# A nanobody interface with the protein component of ribonuclease P

The starting design was a nanobody that lay across loops and neighbouring helices of the ribonuclease P protein component from a Flavobacteriales bacterium. Structures and binding effects alike were computed, by predicting each complex and scoring its interface, and none was measured.

Target: MATFRKHEHLCRRLLIQEVFTTGRAVHDHPFKLVGKKLALPTVAPAQVAFSVPKRGMKRAVDRNRIKRLMREAYRQNKPNLYERLGTEGLQYAWLLIYQGKAGITYSEVEQKISRSLDRWMKEHG

Starting binder: EVQLLESGGGEVQPGGSLRLSCAASGFLSNIDRMSWYRQAPGKQREWVSVIAPRGNTRYAESVKGRFTISRDNAKNTLYLQMSSLRAEDTAVYYCAKAVVTSRYQYRDYWGQGTLVTVKP

Here is the predicted structure of the unmutated complex.
């Protein structure tokens, strides 16, 4: 069964800033996925943060809905990370940024997040 | 289930040395990929070091050159050799391991911790 545990949530401000400023990005409008290989404060293979900027979506209820969709899409589509951890001893941190409108469907969210994660792992993993 | 037990903590003067041990036991308790973490009073837990299955090691910048992670597979024991200790190294030190349970899930196992105090 797919899960998303507390330790898989990227929540440390300095780590989020490091990922945002020095990470590698893939773009698939309306999503931007920024990621970096680094050591995490937990043993989780990866941590991910979900961002819906206020500038593009003023209502909190709408932003929270989109964040829930992104979290569910990630939970169902996590990359197979443990094979890679055995080689380098590094973990992954991702910042998933949504820059679109409130009406996006779960099907589109899931498709684009899955593709973005696969592409990021292929190009930078 | 994996059980992890740290030992070797204690008080030491600045510039001193300590060796921490982490004995692993139980089902799926191999120590091929293991990490050390620490938590100082009032601070968030931070990563210290990791050893990968192929033997590659990595260290937090604050401990590079002073700490060495190693393992003894025959004794199923992970070590952290700490040298040139400073007051800021005072913390409870934990060893930790992840075990993959499925493509989407892992379990994490943590020791109870061992206290290191560096006092002038």

Numbering is sequential along each chain and follows no antibody scheme. The binder's third complementarity-determining region (CDR3) reached the target's N-terminus. Binder Tyr106 sat among target Glu8, Val43, Ala44, Pro45 and Tyr82, while binder Asp108 formed a salt bridge with target Arg5. CDR1 and CDR2 met the target stretch from Leu85 to Leu90. In the binder framework, Tyr37 and Trp47 lay along target Ala39 to Val43, and Gln44 and Arg45 hydrogen-bonded to target Arg12.

## CDR3 and its neighbouring loops

The first mutant, Ala52Lys with Val100Tyr, was inferior by the score to the starting design, which remained the running best. In CDR2, Ala52 had only grazed target Glu88 and Gly89, while Val100 in CDR3 had rested against target Tyr82. Both replacements added bulk and may have crowded the interface, but the mutant had no reliable pose in which to check this.

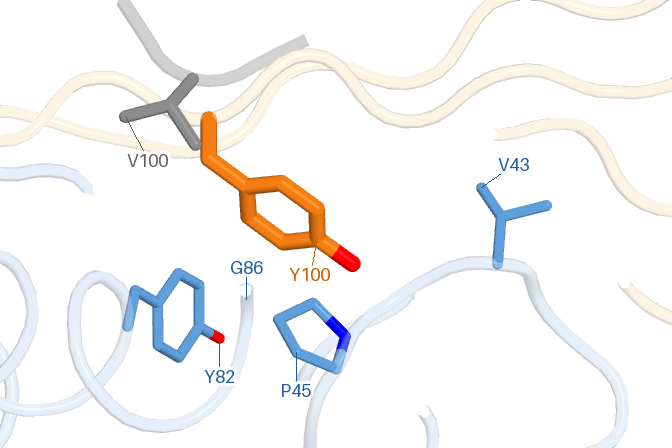
Val100Tyr is shown with the old side chain in gray, the new one in orange, and target Val43, Pro45, Tyr82 and Gly86 in blue. The close-ups each come from a single predicted structure, whose polar contacts are dashed; the discussion ignores those that don't recur across predictions.

With Gln105Asn and Asp108Leu in CDR3, predicted affinity decreased. Gln105 had hydrogen-bonded to the backbone of target Met1, which the shorter asparagine might not reach. Leucine could not reproduce the salt bridge from Asp108 to target Arg5. The new contacts were uncertain, and the pair was dropped.

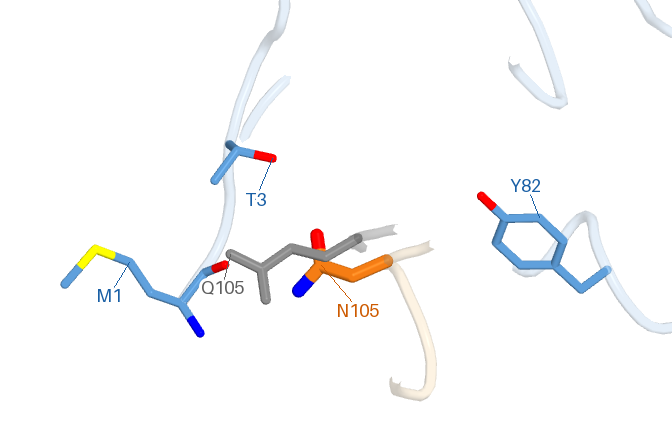
Gln105Asn is laid onto the earlier pose beside target Met1, Thr3 and Tyr82.

A mutant carrying Pro53Leu, Ala96Gly and Val100Leu was predicted to bind more weakly. Binder Pro53 had touched target Gly86, Ala96 had brushed target Val43, and Val100 had met target Tyr82. The leucines kept hydrophobic character but changed shape, and glycine may have loosened the base of CDR3. No dependable complex emerged to distinguish these possibilities.

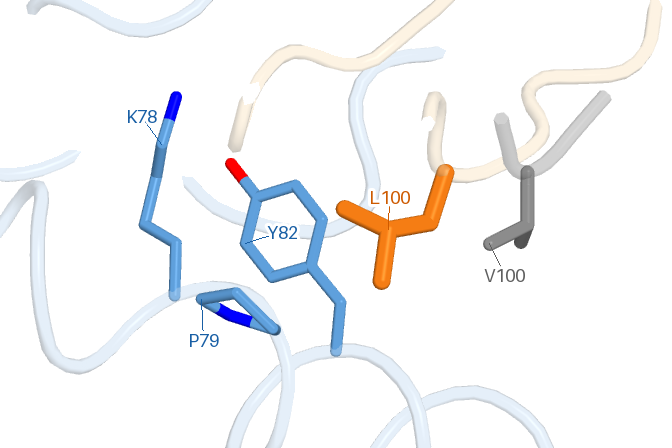
Val100Leu appears with target Lys78, Pro79 and Tyr82.

The predicted effect of Asn56Ser, Arg103Leu and Tyr106Trp together was negative. Asn56 had made marginal contact with target Thr87, and Arg103 had leaned on target Asn80. Binder Tyr106 was much more enclosed, so a larger indole ring may have fitted poorly, although the model could not place this mutant with confidence.

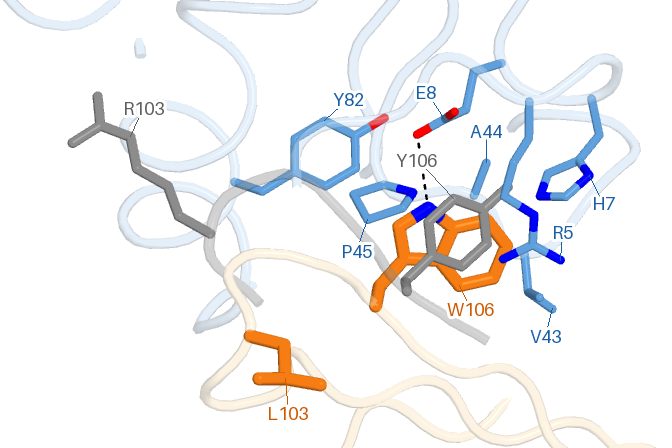
Tyr106Trp and Arg103Leu are shown with target residues including Arg5, Glu8, Pro45 and Tyr82.

Arg54Leu, Tyr104Trp and Arg107His made the nanobody less likely to bind, by the model. The arginines had been peripheral, Arg54 near target Gly86 and Thr87, and Arg107 near target Arg5. Binder Tyr104 had lain against target Ala2 and Gln76 to Lys78, hydrogen-bonding to the Gln76 backbone. Tryptophan changed both ring size and donor geometry, but without a settled pose the cause stayed open.

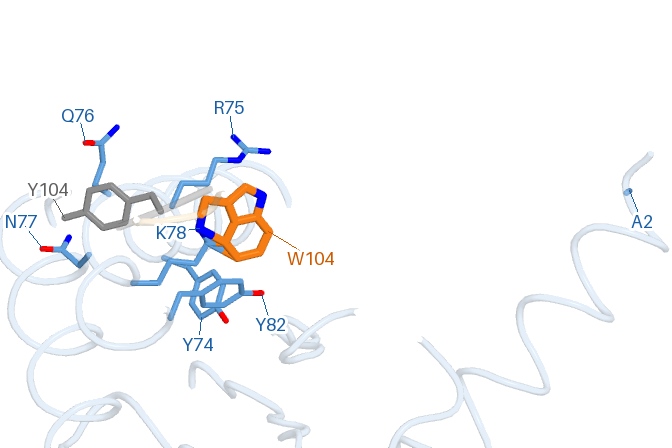
Tyr104Trp is drawn beside target Ala2, Gln76, Asn77 and Lys78.

The single replacement Ala96Lys decreased predicted affinity. The binder's alanine had sat at the base of CDR3, just within reach of target Val43. Lysine gave no trustworthy pose, plausibly because a long, charged side chain was hard to accommodate beside that hydrophobic residue.

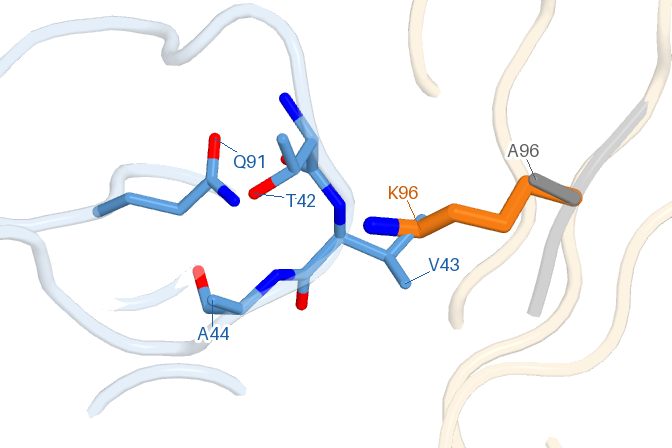
Ala96Lys is superimposed on the earlier pose near target Thr42, Val43, Ala44 and Gln91.

The combination of Arg58Ser, Tyr104Val and Arg107Gly was inferior by the score. Arg58 in CDR2 had rested on target Leu90, and serine offered much less reach. Valine lacked the hydroxyl with which Tyr104 had bonded to target Gln76, while glycine removed a side chain near target Arg5. The resulting complex was too uncertain to show which loss mattered.

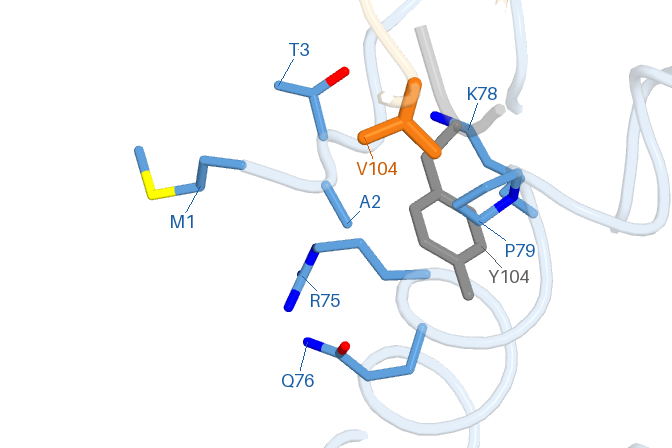
Tyr104Val is shown near target Ala2, Thr3, Gln76 and Lys78.

When Ser102Asp, Tyr104Leu and Tyr106Ala were combined, the nanobody was predicted to bind more weakly. Binder Ser102 had no lasting contact, but both tyrosines had been engaged. Alanine probably left the space beside target Pro45 and Tyr82 unfilled, an inference from the old contacts because the new ones could not be established.

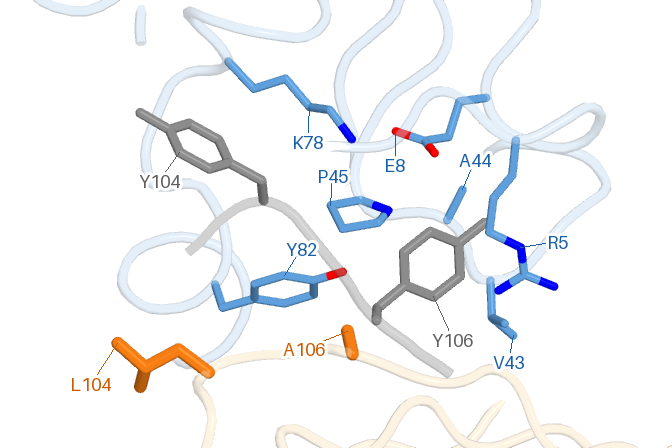
Tyr106Ala and Tyr104Leu are laid onto the earlier pose with target Glu8, Pro45, Lys78 and Tyr82.

Arg33Gln, Pro53Arg and Ala98Trp, one in each CDR, had a negative predicted effect. Arg33 had touched target Leu85 and hydrogen-bonded to the backbone of target Gly89. Pro53 had met target Gly86, and Ala98 target Val43. Shortening the arginine while enlarging the compact residues may have spoiled the fit, and no convincing arrangement was found.

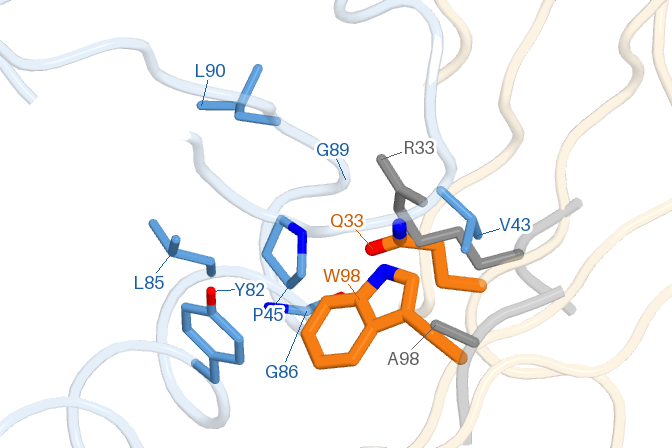
Ala98Trp and Arg33Gln appear with target Val43, Tyr82, Leu85 and Gly89.

Predicted affinity decreased for Pro53Gln with Arg103Glu. The replacements exchanged a rigid ring beside target Gly86 for a flexible amide and reversed the binder's charge beside target Asn80. The mutant's placement was unreliable, and the modest old contacts did not explain the outcome.

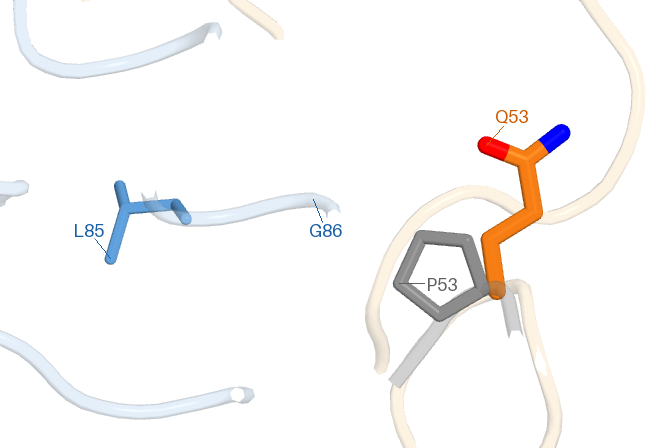
Pro53Gln is overlaid on the earlier pose next to target Leu85 and Gly86.

Tested alone, Asp108Leu was less likely to bind, by the model, so the starting design was still the running best. The binder's aspartate had paired with target Arg5 and touched target Val43. Leucine might have suited the valine, yet it yielded no secure pose, suggesting that the carboxylate's polar interactions mattered more than added hydrophobic surface.

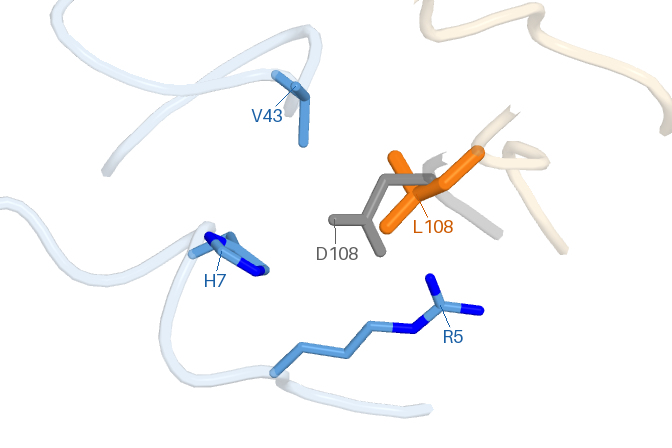
Asp108Leu is shown with target Arg5, His7 and Val43.

## CDR2 and the target loop around Glu88

The Pro53Ser mutant was predicted to bind more tightly and became the running best. Where proline had rested on target Gly86, serine hydrogen-bonded to the backbone of target Glu88. A small hydroxyl side chain seemed to suit this exposed backbone, though releasing proline's constraint may also have helped.

The pose shifted as well. Binder Arg33 moved from target Leu85 to Gln91, and binder Trp47 took over the contact with target Pro41 from binder Tyr37. That tyrosine now touched target His7 and lost its hydrogen bond to target Thr42.

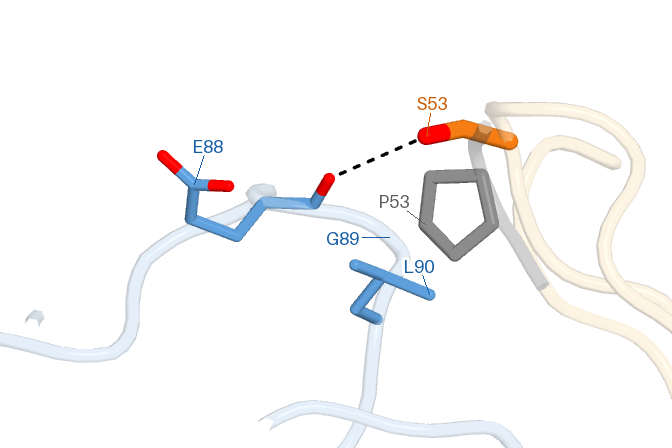
Pro53Ser is shown near target Glu88, Gly89 and Leu90, with the old binder laid onto the new pose.

On this background, Ser53Val, Tyr104Asp and Tyr106Ile were together far inferior by the score. Valine lacked the hydroxyl that had bonded to target Glu88, and isoleucine could not present a flat ring to target Arg5, Glu8, Ala44, Pro45 and Tyr82. Binder Tyr104 had by then only skimmed target Thr3. No credible pose resulted, and Ser53 was retained.

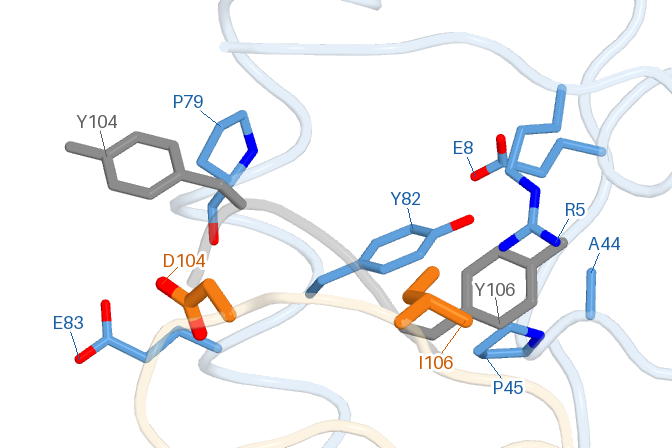
Tyr106Ile and Tyr104Asp are laid onto the earlier pose with target Arg5, Glu8, Pro45, Pro79 and Tyr82.

## The CDR3 tip and the CDR1–CDR2 flank

Met34Glu, Thr101Tyr and Tyr104Gly increased predicted affinity, and all were carried forward. Binder positions 34 and 101 made no persistent target contact before or after. Gly104 exchanged the tyrosine's slight contact with target Thr3 for a backbone hydrogen bond to target Lys78. Glycine's flexibility may have let the loop settle, but its contribution was not isolated.

In the shifted pose, binder Arg33 left target Gln91, met target Val43 and bonded to the backbone of target Leu90. Binder Tyr37 left target His7 and regained target Pro41, which binder Trp47 released.

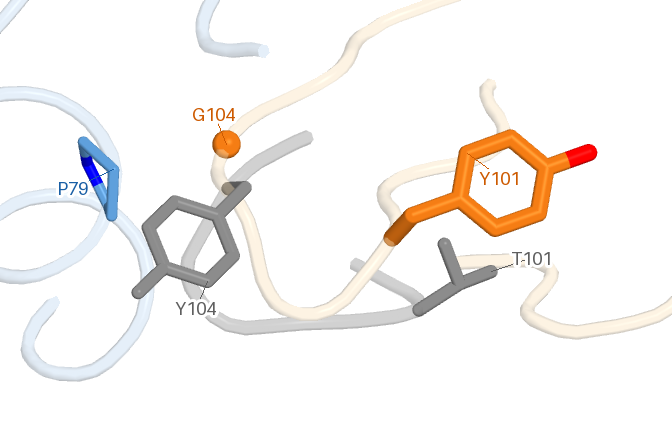
Tyr104Gly and Thr101Tyr are drawn with target Pro79.

The predicted effect of Arg33Asp, Arg54Ser and Arg107Tyr was strongly negative. Binder Arg33 had donated hydrogen bonds to the backbone of target Gly89 and Leu90, a role that a short, acidic side chain could not fill. Arg54 had scarcely reached target Thr87. Removing Arg107 might have eased repulsion from target Arg5, but any such benefit was outweighed, and the pose became uncertain.

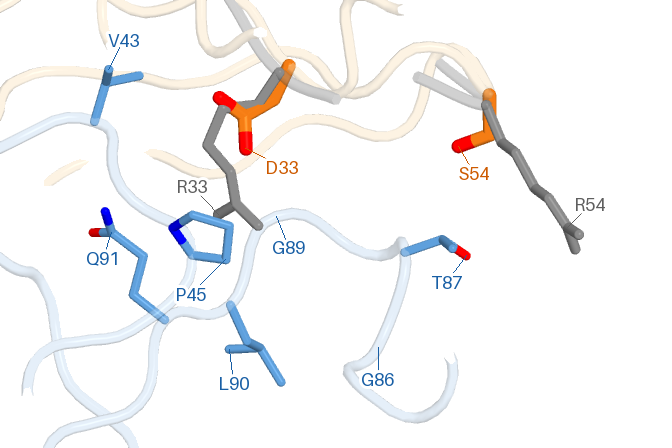
Arg33Asp and Arg54Ser are superimposed on the earlier pose near target Val43, Thr87, Gly89 and Leu90.

A mutant with Arg58Thr, Ala96Phe and Gly104Met was predicted to bind much more weakly. Binder Arg58 had bonded to the backbone of target Glu88 and lain along Gly89 and Leu90, probably beyond threonine's reach. Phenylalanine may have crowded target Val43, and methionine may have restricted the loop beside target Lys78. No reliable structure was available to separate these effects.

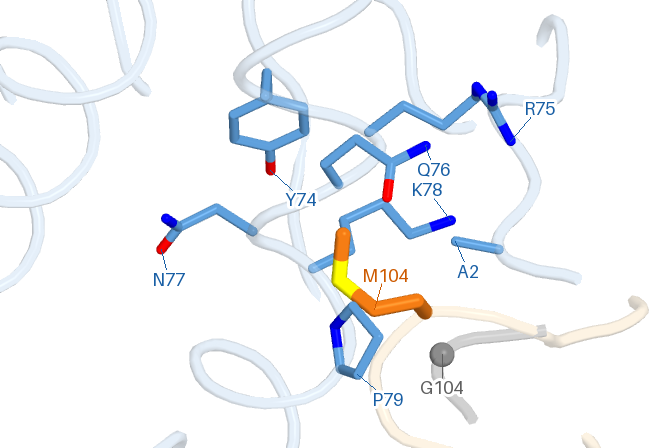
Gly104Met is overlaid on the earlier pose beside target Ala2, Gln76, Lys78 and Pro79.

Arg33Asn, Ala52Tyr and Asn56His left the nanobody far less likely to bind, by the model. All lay along the target loop from Thr87 to Leu90, where binder Asn56 had touched Glu88. Asparagine was probably too short to keep the backbone bonds of binder Arg33, and the new rings may have obstructed the approach. This mutant also lacked a well-defined pose and was set aside.

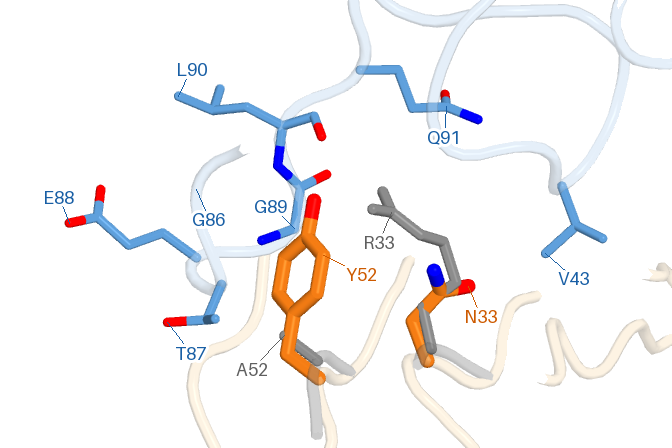
Arg33Asn and Ala52Tyr are laid onto the earlier pose with target Val43, Glu88, Gly89 and Leu90.

Tyr101Thr with Arg103Trp was superior by the score and became the running best. Binder position 101 returned to threonine, still without a stable contact. Arg103 had only brushed target Met1, Ala2 and Pro79, whereas Trp103 bonded backbone to backbone with target Ala2. Binder Gly104 gained a similar bond with target Thr3, and binder Arg33 added packing against target Pro45 and Gly89, while binder Trp110 lost target His7. The new main-chain bonds suggested a better-seated loop, with no evident role for the indole ring itself.

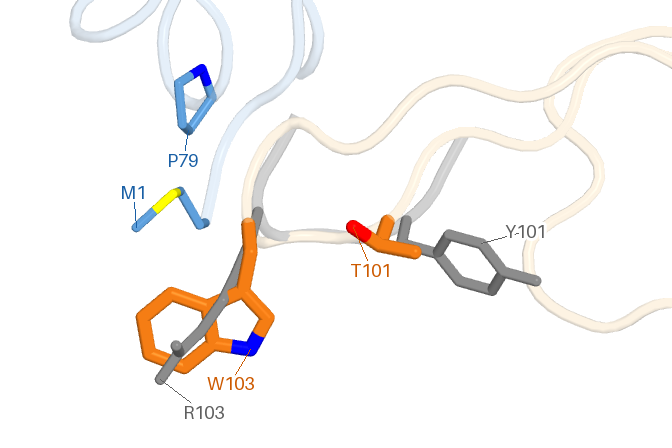
Arg103Trp and Tyr101Thr are shown with target Met1 and Pro79.

## The whole interface

This last mutant was the best of the series and far superior by the score to the start. It carried Met34Glu, Pro53Ser, Arg103Trp and Tyr104Gly, and its interface was predicted with confidence.

Final binder: EVQLLESGGGEVQPGGSLRLSCAASGFLSNIDRESWYRQAPGKQREWVSVIASRGNTRYAESVKGRFTISRDNAKNTLYLQMSSLRAEDTAVYYCAKAVVTSWGQYRDYWGQGTLVTVKP

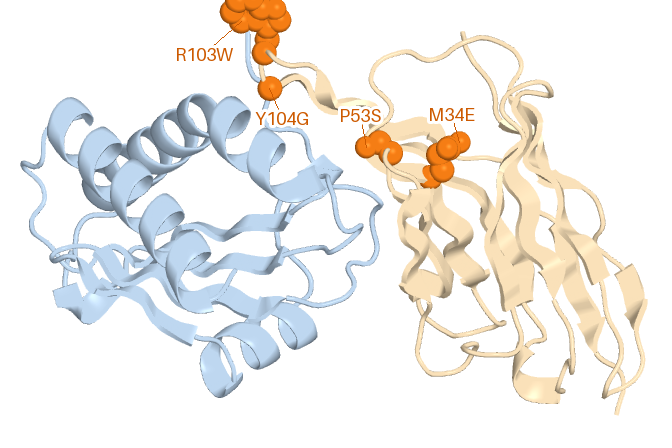
The final complex is shown with the target in pale blue, the binder in pale orange, and side chains that differ from the start as orange spheres.

The predictions favored a binder that surrounded target Val43 and hydrogen-bonded to exposed target backbone. Binder Tyr37, Ala96, Ala98 and Trp110 gathered around that valine, with Tyr37 also bonding to the backbone of target Leu40 and Thr42. The long donor side chain of binder Arg33 reached the backbone of target Gly89 and Leu90, with binder Arg58 lying alongside. Binder Tyr106 supplied a ring against target Arg5, Glu8 and Pro45 and a hydroxyl for the backbone of target Ala44, while binder Val100 covered target Tyr82.

Single replacements gave the clearest preferences: serine over proline at binder position 53, alanine over lysine at 96, and aspartate over leucine at 108. Their contacts were not fixed, however. In the final model, Asp108 hydrogen-bonded to target His7 in place of its salt bridge, and the Ser53 bond was no longer among the main contacts. At the CDR3 tip, the predictions favored main-chain pairing with the target's N-terminus, achieved with Trp103 and Gly104.

The predictions disfavored mutants that shortened binder Arg33 or Arg58, replaced Tyr106, or put larger side chains at positions 52, 96, 98 or 100. Most of those replacements came in combinations, so they remained reasons for caution rather than separately established rules.